The target is a helix-turn-helix domain protein from Cyanophyceae.

Target sequence: MTFGVIFVKDLYKSVVNKYMGLVRLRIREYAKERGWTIKEVSERSGVVYSTLRTYARSPGLATVDVTALQKLARTFDVMMEDLIEVVEE

Starting antibody Fv, with VH and VL each numbered sequentially: VH: EVKLQESGGGLVQPGGSLKLSCATSGFTIDRYSMYWVRQTPEKRLEWVAYISGLFGSTYYPDTVKGRFTISRDNAKNTLYLQMSRLKSEDTAMYYCARFTVDGHFDYWGQGTTVTVSS VL: DIVLTQSPSSLSASLGDTITITCHASQNIFTRLSWYQQKPGNIPKLLIYKASNLHTGVPSRFSGSGSGTGFTLTISSLQPEDIATYYCQQRSLGSLTFGGGTKLEIK

The two are predicted to dock like this:
């Protein structure tokens, strides 16, 4: 079953526009829970290491690759919204 | 103080419909994932509906998919469960509950009883 | 779906005893397991989250352990107020399940 990439992109854009804010990704938290390094997360998820490192370190991202979010959510076995924290400035 | 209060339960015949409400206060409902969880007469706990906080995405187990609809009114801080084509096995105490990213329910309502009986 | 199997289904123990309740997950859930207490006539209350973290206000005689597929709730120095049914719960992508419950009685 292919959960529509277009549907997910539309939902994400709607949330970002609504809050007019930045997002933080809970990559480090979920990696720590599983005993994985950021490199191991990259290998398991297929998200390019440099992108993943940027995502994991950022306290607030203005943009996020939805495909990367889907891959990370699947890899961590969490809902995509569990990965996202909206950060208000 | 966080509060959750269910209402709308009652006695209904098989094939009937009910709409449950969950009034919430002390938090912003669209900042949290919310569940409807039921407890059967045999004391088993089962989720029956989920709505995500930020995206408002909804999900259901196969046992109720197509019959139950979760929704919310953010302005009223109220969660709803529309139940249709009810069956005797839907007889249960129905709770609304707030879910956290740590993987647990931190607040539950007191529940409302739904009895599906001829 | 991930099945959680609790053991035993019921348990009778004396005041002051130490007892254990187990929860087995059909798949690896890492440490994403929570324990709830439901006293007769009451709603469920969180005891333990992430396998071993004690929820605020829960007495220290409650403890949790385990990871992967095997998890344990331990109650030491049993008190009369510990009469309850105990449930484990997990949530992984697309799967939220409860164990079948363990009914604890004090003899």
């Amino acid at each position: 079953m292919t959960f529509g990439v277009i549907f997910v992109k539309d939902l994400y854009k709607s949330v970002v526009n609504k809050y007019m804010g930045l997002v933080r990704l809970r990559i480090r938290e979920y990696a720590k829970e599983r005993g994985w390094t950021i490199k191991e997360v990259s290998e398991r998820s297929g998200v390019v290491y440099s992108t993943l490192r940027t995502y994991a370190r950022s306290p607030g991202l203005a943009t996020v690759d939805v495909t990367a979010l889907q891959k990370l959510a699947r890899t961590f076995d969490v809902m995509m919204e569990d990965l996202i924290e909206v950060v208000e400035e | 103080e966080v509060k959750l209060q269910e209402s709308g339960g009652g006695l209904v015949q098989p094939g009937g419909s009910l709409k449950l409400s969950c009034a919430t206060s002390g938090f912003t409902i669209d900042r949290y994932s919310m569940y409807w969880v039921r407890q059967t007469p045999e004391k088993r706990l089962e989720w029956v509906a989920y709505i995500s906080g930020l995206f408002g995405s909804t999900y259901y187990p196969d046992t109720v998919k197509g019959r139950f609809t979760i929704s919310r009114d953010n302005a009223k801080n109220t969660l709803y469960l529309q139940m249709s084509r009810l069956k005797s096995e839907d007889t249960a105490m129905y709770y609304c509950a707030r879910f956290t990213v740590d993987g647990h329910f931190d607040y539950w309502g007191q529940g409302t009883t739904v009895t599906v009986s001829s | 779906d991930i099945v959680l199997t609790q053991s035993p289904s019921s348990l009778s123990a004396s005041l002051g005893d130490t007892i254990t309740i187990t929860c087995h997950a059909s798949q690896n859930i890492f440490t994403r397991l929570s324990w709830y207490q439901q006293k007769p006539g009451n709603i469920p209350k969180l005891l333990i989250y992430k396998a071993s973290n004690l929820h605020t206000g829960v007495p220290s005689r409650f403890s949790g352990s385990g990871s992967g597929t095997g998890f344990t709730l331990t109650i030491s120095s049993l008190q009369p107020e510990d009469i309850a049914t105990y449930y484990c719960q997990q949530r992984s992508l697309g799967s939220l399940t409860f164990g079948g419950g363990t009914k604890l009685e004090i003899k």

All structures, and all judgments of whether an edit strengthens, weakens or maintains binding, are computed rather than measured.

The first mutant, VL F30→K, is predicted to be severely damaging. In the parent, this CDR-L1 phenylalanine rests against target R34 and W36, whereas the lysine mutant yields no reliable model of the complex. Lysine gives up the aromatic surface and would bring a positive charge near target R34, either of which could explain the loss.

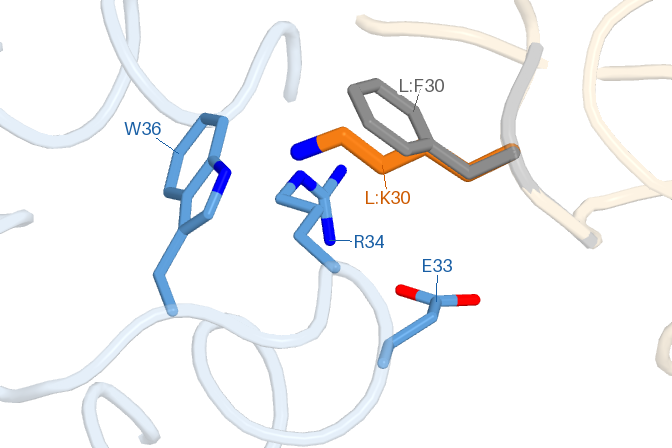
VL F30→K is laid onto the parent's pose beside target E33, R34 and W36, with the old side chain gray, the new one orange and target residues blue. Throughout, dashed lines are the polar contacts of just the one model drawn; the text goes by what most predictions agree on, which may be fewer bonds.

VH L54→E is also predicted to be highly damaging. The CDR-H2 leucine lies against target Y19 and V86, and with glutamate the Fv cannot be placed with confidence. A carboxylate is probably too costly to desolvate against these largely nonpolar side chains.

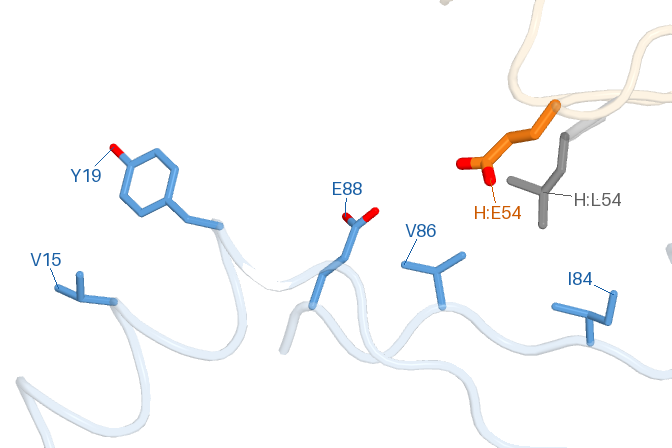
VH L54→E is shown with target V15, Y19, I84, V86 and E88.

For VH F55→D, the predicted effect is damaging. The parent's ring sits among target L11, V15, M80, E81 and I84, a mostly hydrophobic patch. The mutant's binding mode is uncertain, but aspartate would cover less of this patch and could repel target E81.

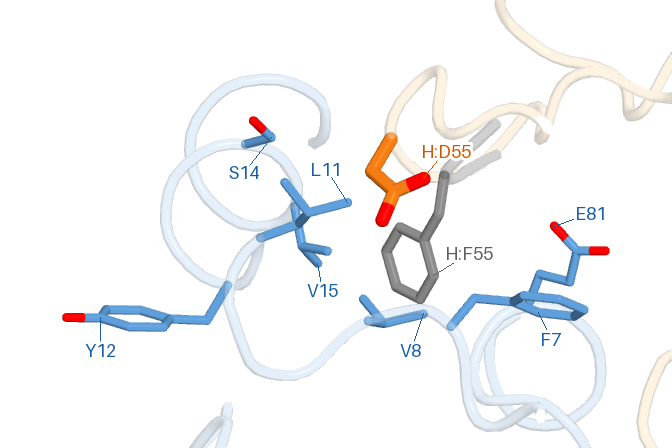
VH F55→D is shown with target residues including L11, V15 and E81.

VH F55→Y is predicted to be strongly damaging. Tyrosine retains the ring that meets target L11, M80 and I84, yet no dependable pose emerges. The added hydroxyl may lack room or a hydrogen-bonding partner, which, together with the aspartate result, suggests a site that disfavors polar groups.

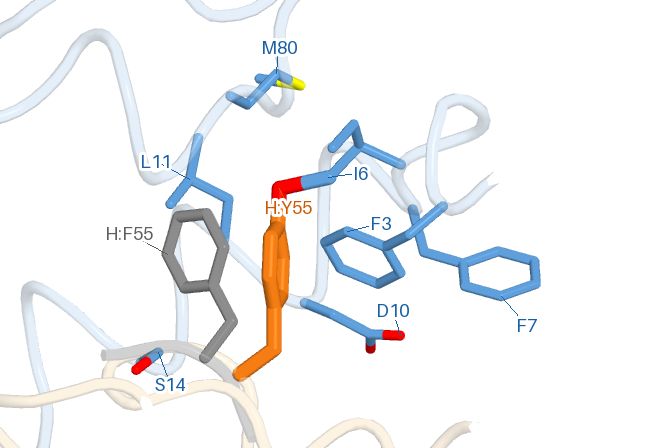
VH F55→Y appears with target residues including F7, L11 and M80.

Combining VL R91→H, S92→F and L93→E is predicted to be very damaging. In the parent's CDR-L3, R91 forms a salt bridge with target D82, S92 hydrogen-bonds to target D77, and L93 contacts target D77 and V78. The mutant has no trustworthy pose. Removing a positive charge and adding a negative one plausibly suits this acidic surface poorly, although no single edit can be blamed.

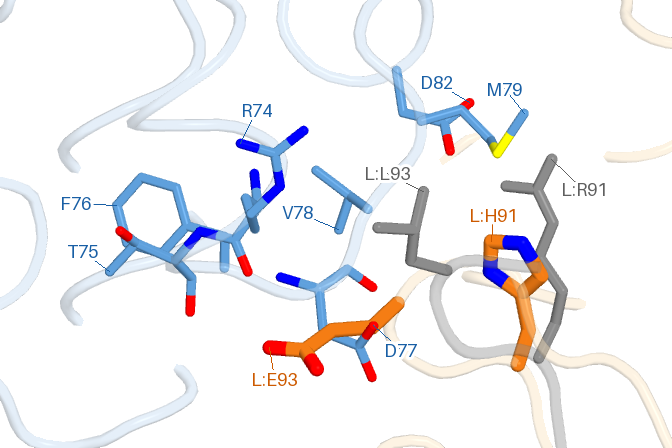
VL L93→E and R91→H are laid onto the parent's pose near target D77, V78, M79 and D82.

The pair VH Y50→S and VL R32→P is damaging in the prediction. VH Y50 only grazes target M79 and E81, while VL R32 lies against target E33 and forms a salt bridge with it, despite the like charge of target R34 nearby. The mutant cannot be positioned reliably. Proline would remove that bridge and might distort CDR-L1, but the loss of the bulky tyrosine could also matter.

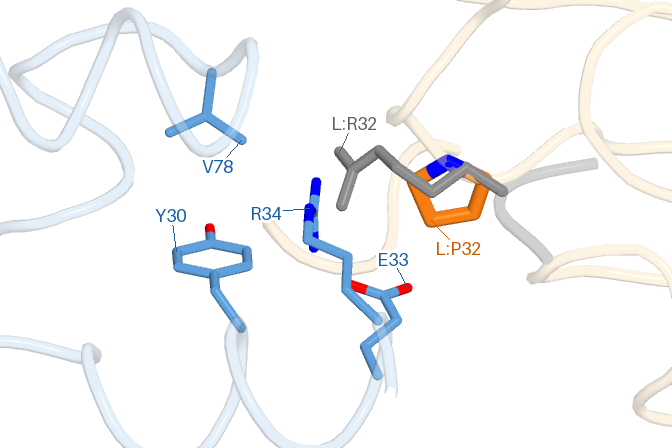
VL R32→P is shown with target Y30, E33, R34 and V78.

VH D30→M is predicted to be advantageous, and this mutant becomes the parent. The CDR-H1 aspartate scarcely reaches target K18 and Y19, whereas methionine settles against Y19, probably because its flexible, nonpolar side chain suits the aromatic ring. The Fv also shifts. VH D102 gains a salt bridge with target R26, VL R32 hydrogen-bonds to the backbone of target F76, and VL K50 approaches the like-charged target R26. Meanwhile, VH L54 loses contact with target Y19, VH F55 with target V15, and VL S92 with target D77. The benefit may therefore reflect the wider rearrangement too.

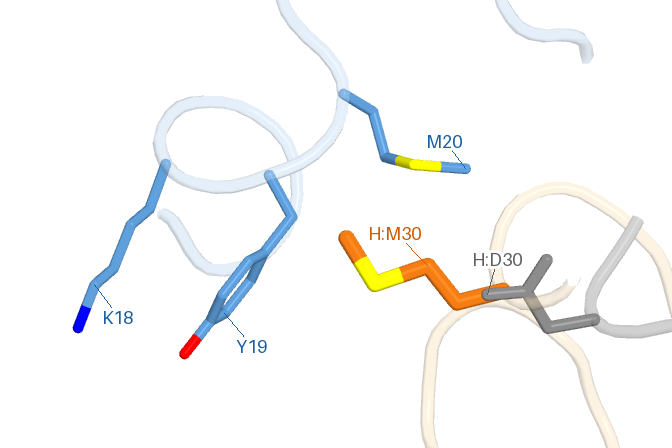
VH D30→M is shown with target K18, Y19 and M20.

Together, VH R31→K, VH Y50→R and VL R91→L are predicted to be severely damaging. In this parent, VH R31 lies along target M20 and V86 and pairs with target E88, VH Y50 still has only marginal contacts, and VL R91 pairs with target D82. No credible complex is obtained for the mutant. Leucine cannot replace the salt bridge of VL R91, which is one possible cause, but the two VH edits confound that reading.

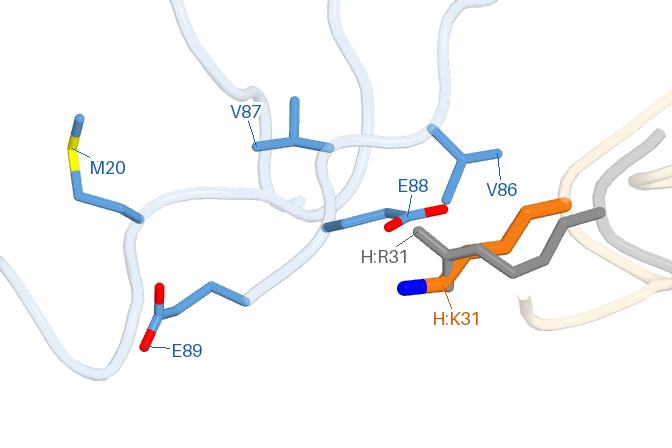
VH R31→K appears with target residues including M20, V86 and E88.

VH Y59→F is predicted to be tolerated, with essentially no change, and the parent is retained. Both rings lie against target M79, so the hydroxyl appears to contribute little here. The same chemical difference matters greatly at VH position 55, in the same loop.

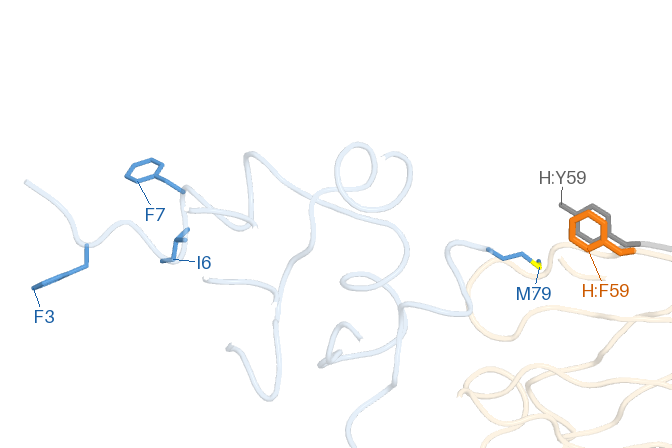
VH Y59→F is shown with target F3, I6, F7 and M79.

The double mutant VL F30→L and S92→H is predicted to be advantageous, and both edits are carried forward. Leucine keeps the contacts that phenylalanine makes with target E33 and R34 in the current parent, so a ring seems unnecessary. Histidine hydrogen-bonds to target D77, where serine no longer has a stable partner, perhaps because it reaches farther. The pose moves again, separating VH Y59 from target M79 and VL L93 from target D77. The contributions of the two edits are not resolved.

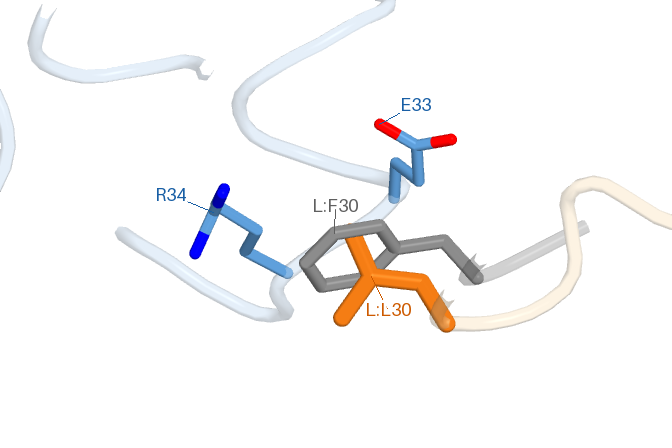
VL F30→L is shown with target E33 and R34.

With VH D102→H, the predicted outcome is strongly damaging. This CDR-H3 aspartate has no persistent target contact in the current parent, and the mutant has no well-defined pose, so the contacts do not explain the result. The salt bridge seen earlier with target R26 hints that a negative charge is useful here, though the residue might instead support the loop's shape.

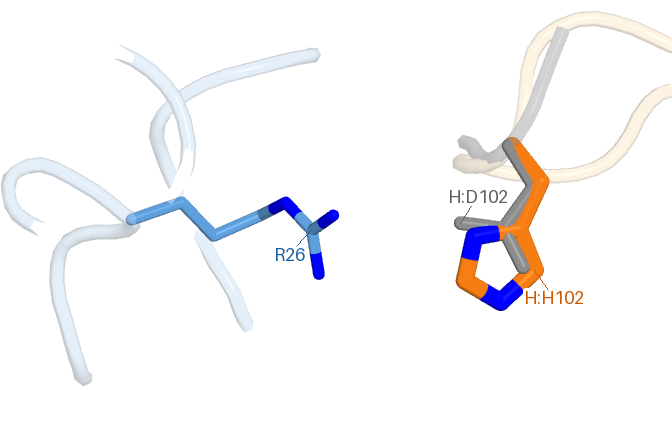
VH D102→H is laid onto the parent's pose beside target R26.

A mutant carrying VH R31→L, VH V101→L and VL S95→N is predicted to be advantageous and replaces the parent. VH R31 by now only brushes target E89, whereas leucine lies against target Y19 and V86. VH L101 keeps valine's contact with target R26, adds a backbone hydrogen bond to that residue, and extends to target D82 and E85. Neither side chain at VL position 95 engages the target consistently. Fuller packing by the leucines is a reasonable explanation, but none of these edits is tested alone.

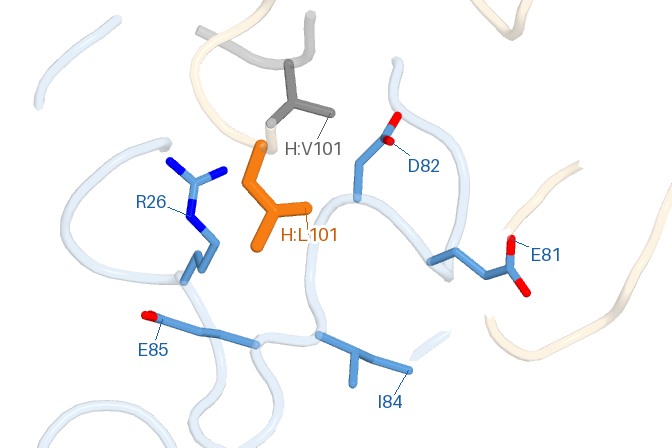
VH V101→L is shown with target R26, E81, D82, I84 and E85.

VH L31→F, VH F55→D and VL L30→W are jointly predicted to be highly damaging. VH F31 retains target Y19 but loses V86. VH D55 gives up the ring's contacts with target L11, M80 and E81 and only skims Y12, while VL W30 trades packing against target E33 and R34 for a glancing contact with E33. In the shifted pose, VH Y50 and L54 gain contacts with target E81, but VH T28 loses its hydrogen bond to target Y19 and VH L54 leaves target V86. The aspartate is a likely contributor, given its earlier effect alone, and the two larger rings may also fit poorly.

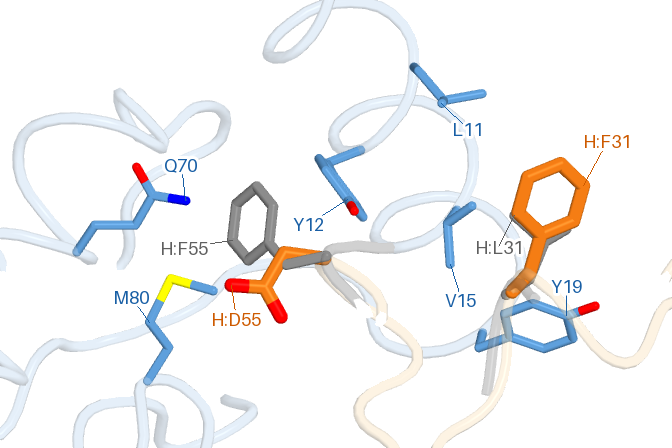
VH F55→D and L31→F are shown near target L11, Y12, Y19 and M80, with the parent laid onto the mutant's pose.

Pairing VH L101→F with VL L93→I is predicted to be very damaging. Phenylalanine still meets target R26, D82 and E85 and adds I84, but the backbone hydrogen bond to target R26 disappears. VL I93 contacts target D77 instead of V78 and M79, and VH Y50 also loses its packing against target M79. The ring may displace the CDR-H3 backbone, or the β-branched isoleucine may fit the nonpolar surface less well. In either case, the added contacts do not appear to compensate.

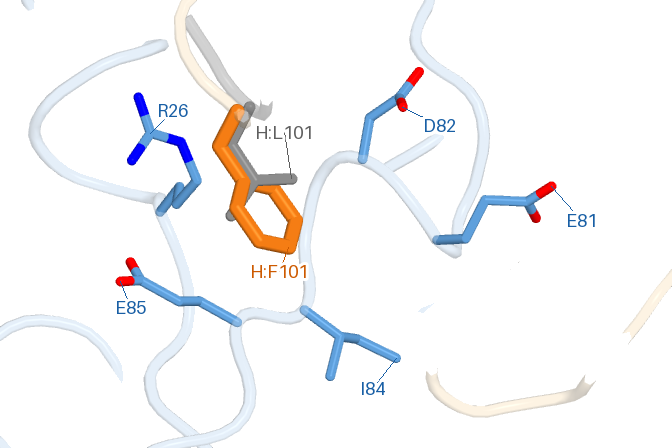
VH L101→F is shown with target R26, E81, D82, I84 and E85.

VH L31→R with VL L30→I is predicted to be tolerated, performing about as well as the parent, and neither edit is kept. The restored arginine loses target Y19 and hardly reaches V86. Isoleucine preserves the contacts with target E33 and R34, and VL H92 gains packing against target D77. Unless these effects offset each other, leucine at VH position 31 contributes less than its contacts suggest.

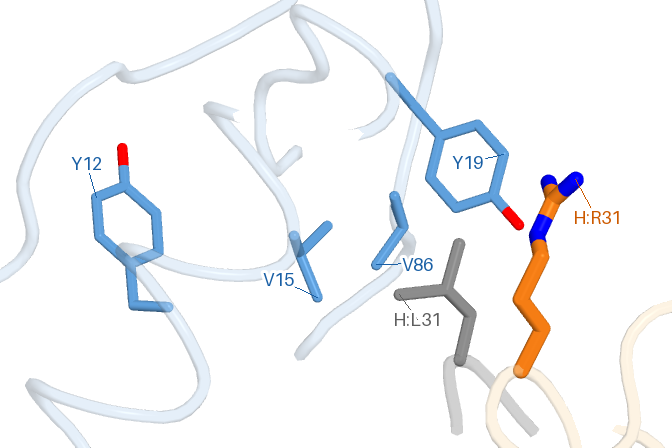
VH L31→R appears with target Y12, V15, Y19 and V86.

The edit VH F55→N is predicted to be severely damaging. The parent's phenylalanine contacts target L11, M80 and E81, and asparagine leaves the complex without a convincing pose. Because asparagine is neutral, charge repulsion alone cannot explain the sensitivity of this position. A need for a well-fitted nonpolar side chain would account for the aspartate, tyrosine and asparagine results alike.

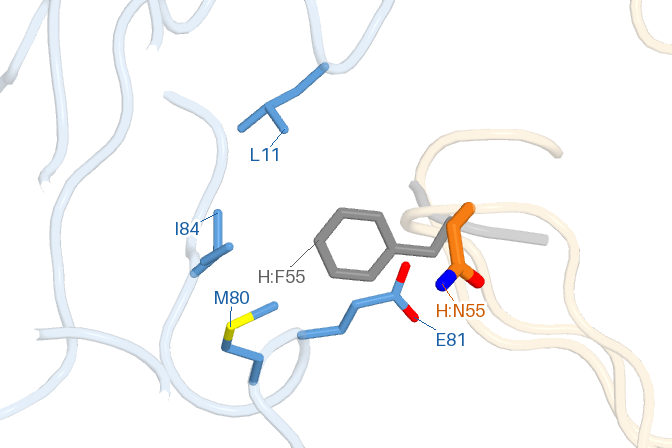
VH F55→N is laid onto the parent's pose with target L11, M80, E81 and I84.

The best design overall carries VH D30→M, R31→L and V101→L with VL F30→L, S92→H and S95→N. It is predicted to bind far better than the starting Fv, and its interface is modelled with confidence.

Final sequence: VH: EVKLQESGGGLVQPGGSLKLSCATSGFTIMLYSMYWVRQTPEKRLEWVAYISGLFGSTYYPDTVKGRFTISRDNAKNTLYLQMSRLKSEDTAMYYCARFTLDGHFDYWGQGTTVTVSS VL: DIVLTQSPSSLSASLGDTITITCHASQNILTRLSWYQQKPGNIPKLLIYKASNLHTGVPSRFSGSGSGTGFTLTISSLQPEDIATYYCQQRHLGNLTFGGGTKLEIK

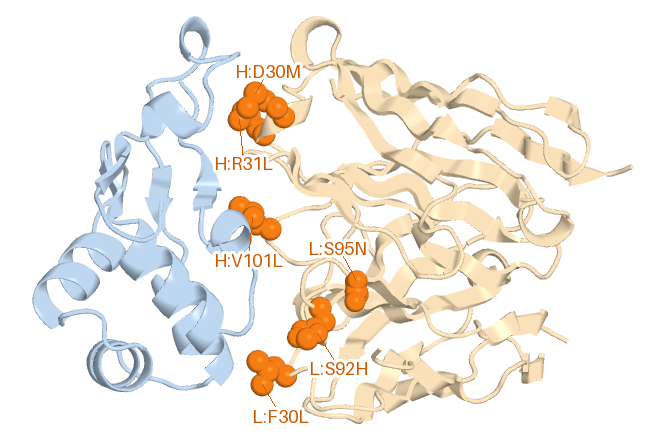
The whole final complex is shown with the target pale blue, the Fv pale orange and the side chains that differ from the start as orange spheres.

Against this target, the predictions favor nonpolar side chains over the surface formed by target L11, Y12, V15, Y19, M80 and V86. VH F55 and L54 have clear support from single edits, as does methionine over aspartate at VH position 30, which contacts target V15 in the final model. VH L31 covers the same surface but seems replaceable by arginine, and VH position 59 accepts tyrosine or phenylalanine. Elsewhere, the favored combinations use medium-sized aliphatic residues: VH L101 beside target R26, VL L93 on target V78 and M79, and leucine or isoleucine at VL position 30 against target E33 and R34.

Around this packing, the predictions favor complementary polar groups: VH D102 opposite target R26, VL R32 opposite target E33, VL R91 opposite target D82, and VL H92 hydrogen-bonded to target D77. Of these, only VH D102 is probed alone. The predictions argue against polar replacements for VH F55, even tyrosine, and against an acid at VH position 54. Less certainly, because the evidence comes from combined edits, they also disfavor removing either VL arginine or enlarging the leucines to phenylalanine at VH positions 31 and 101 or tryptophan at VL position 30.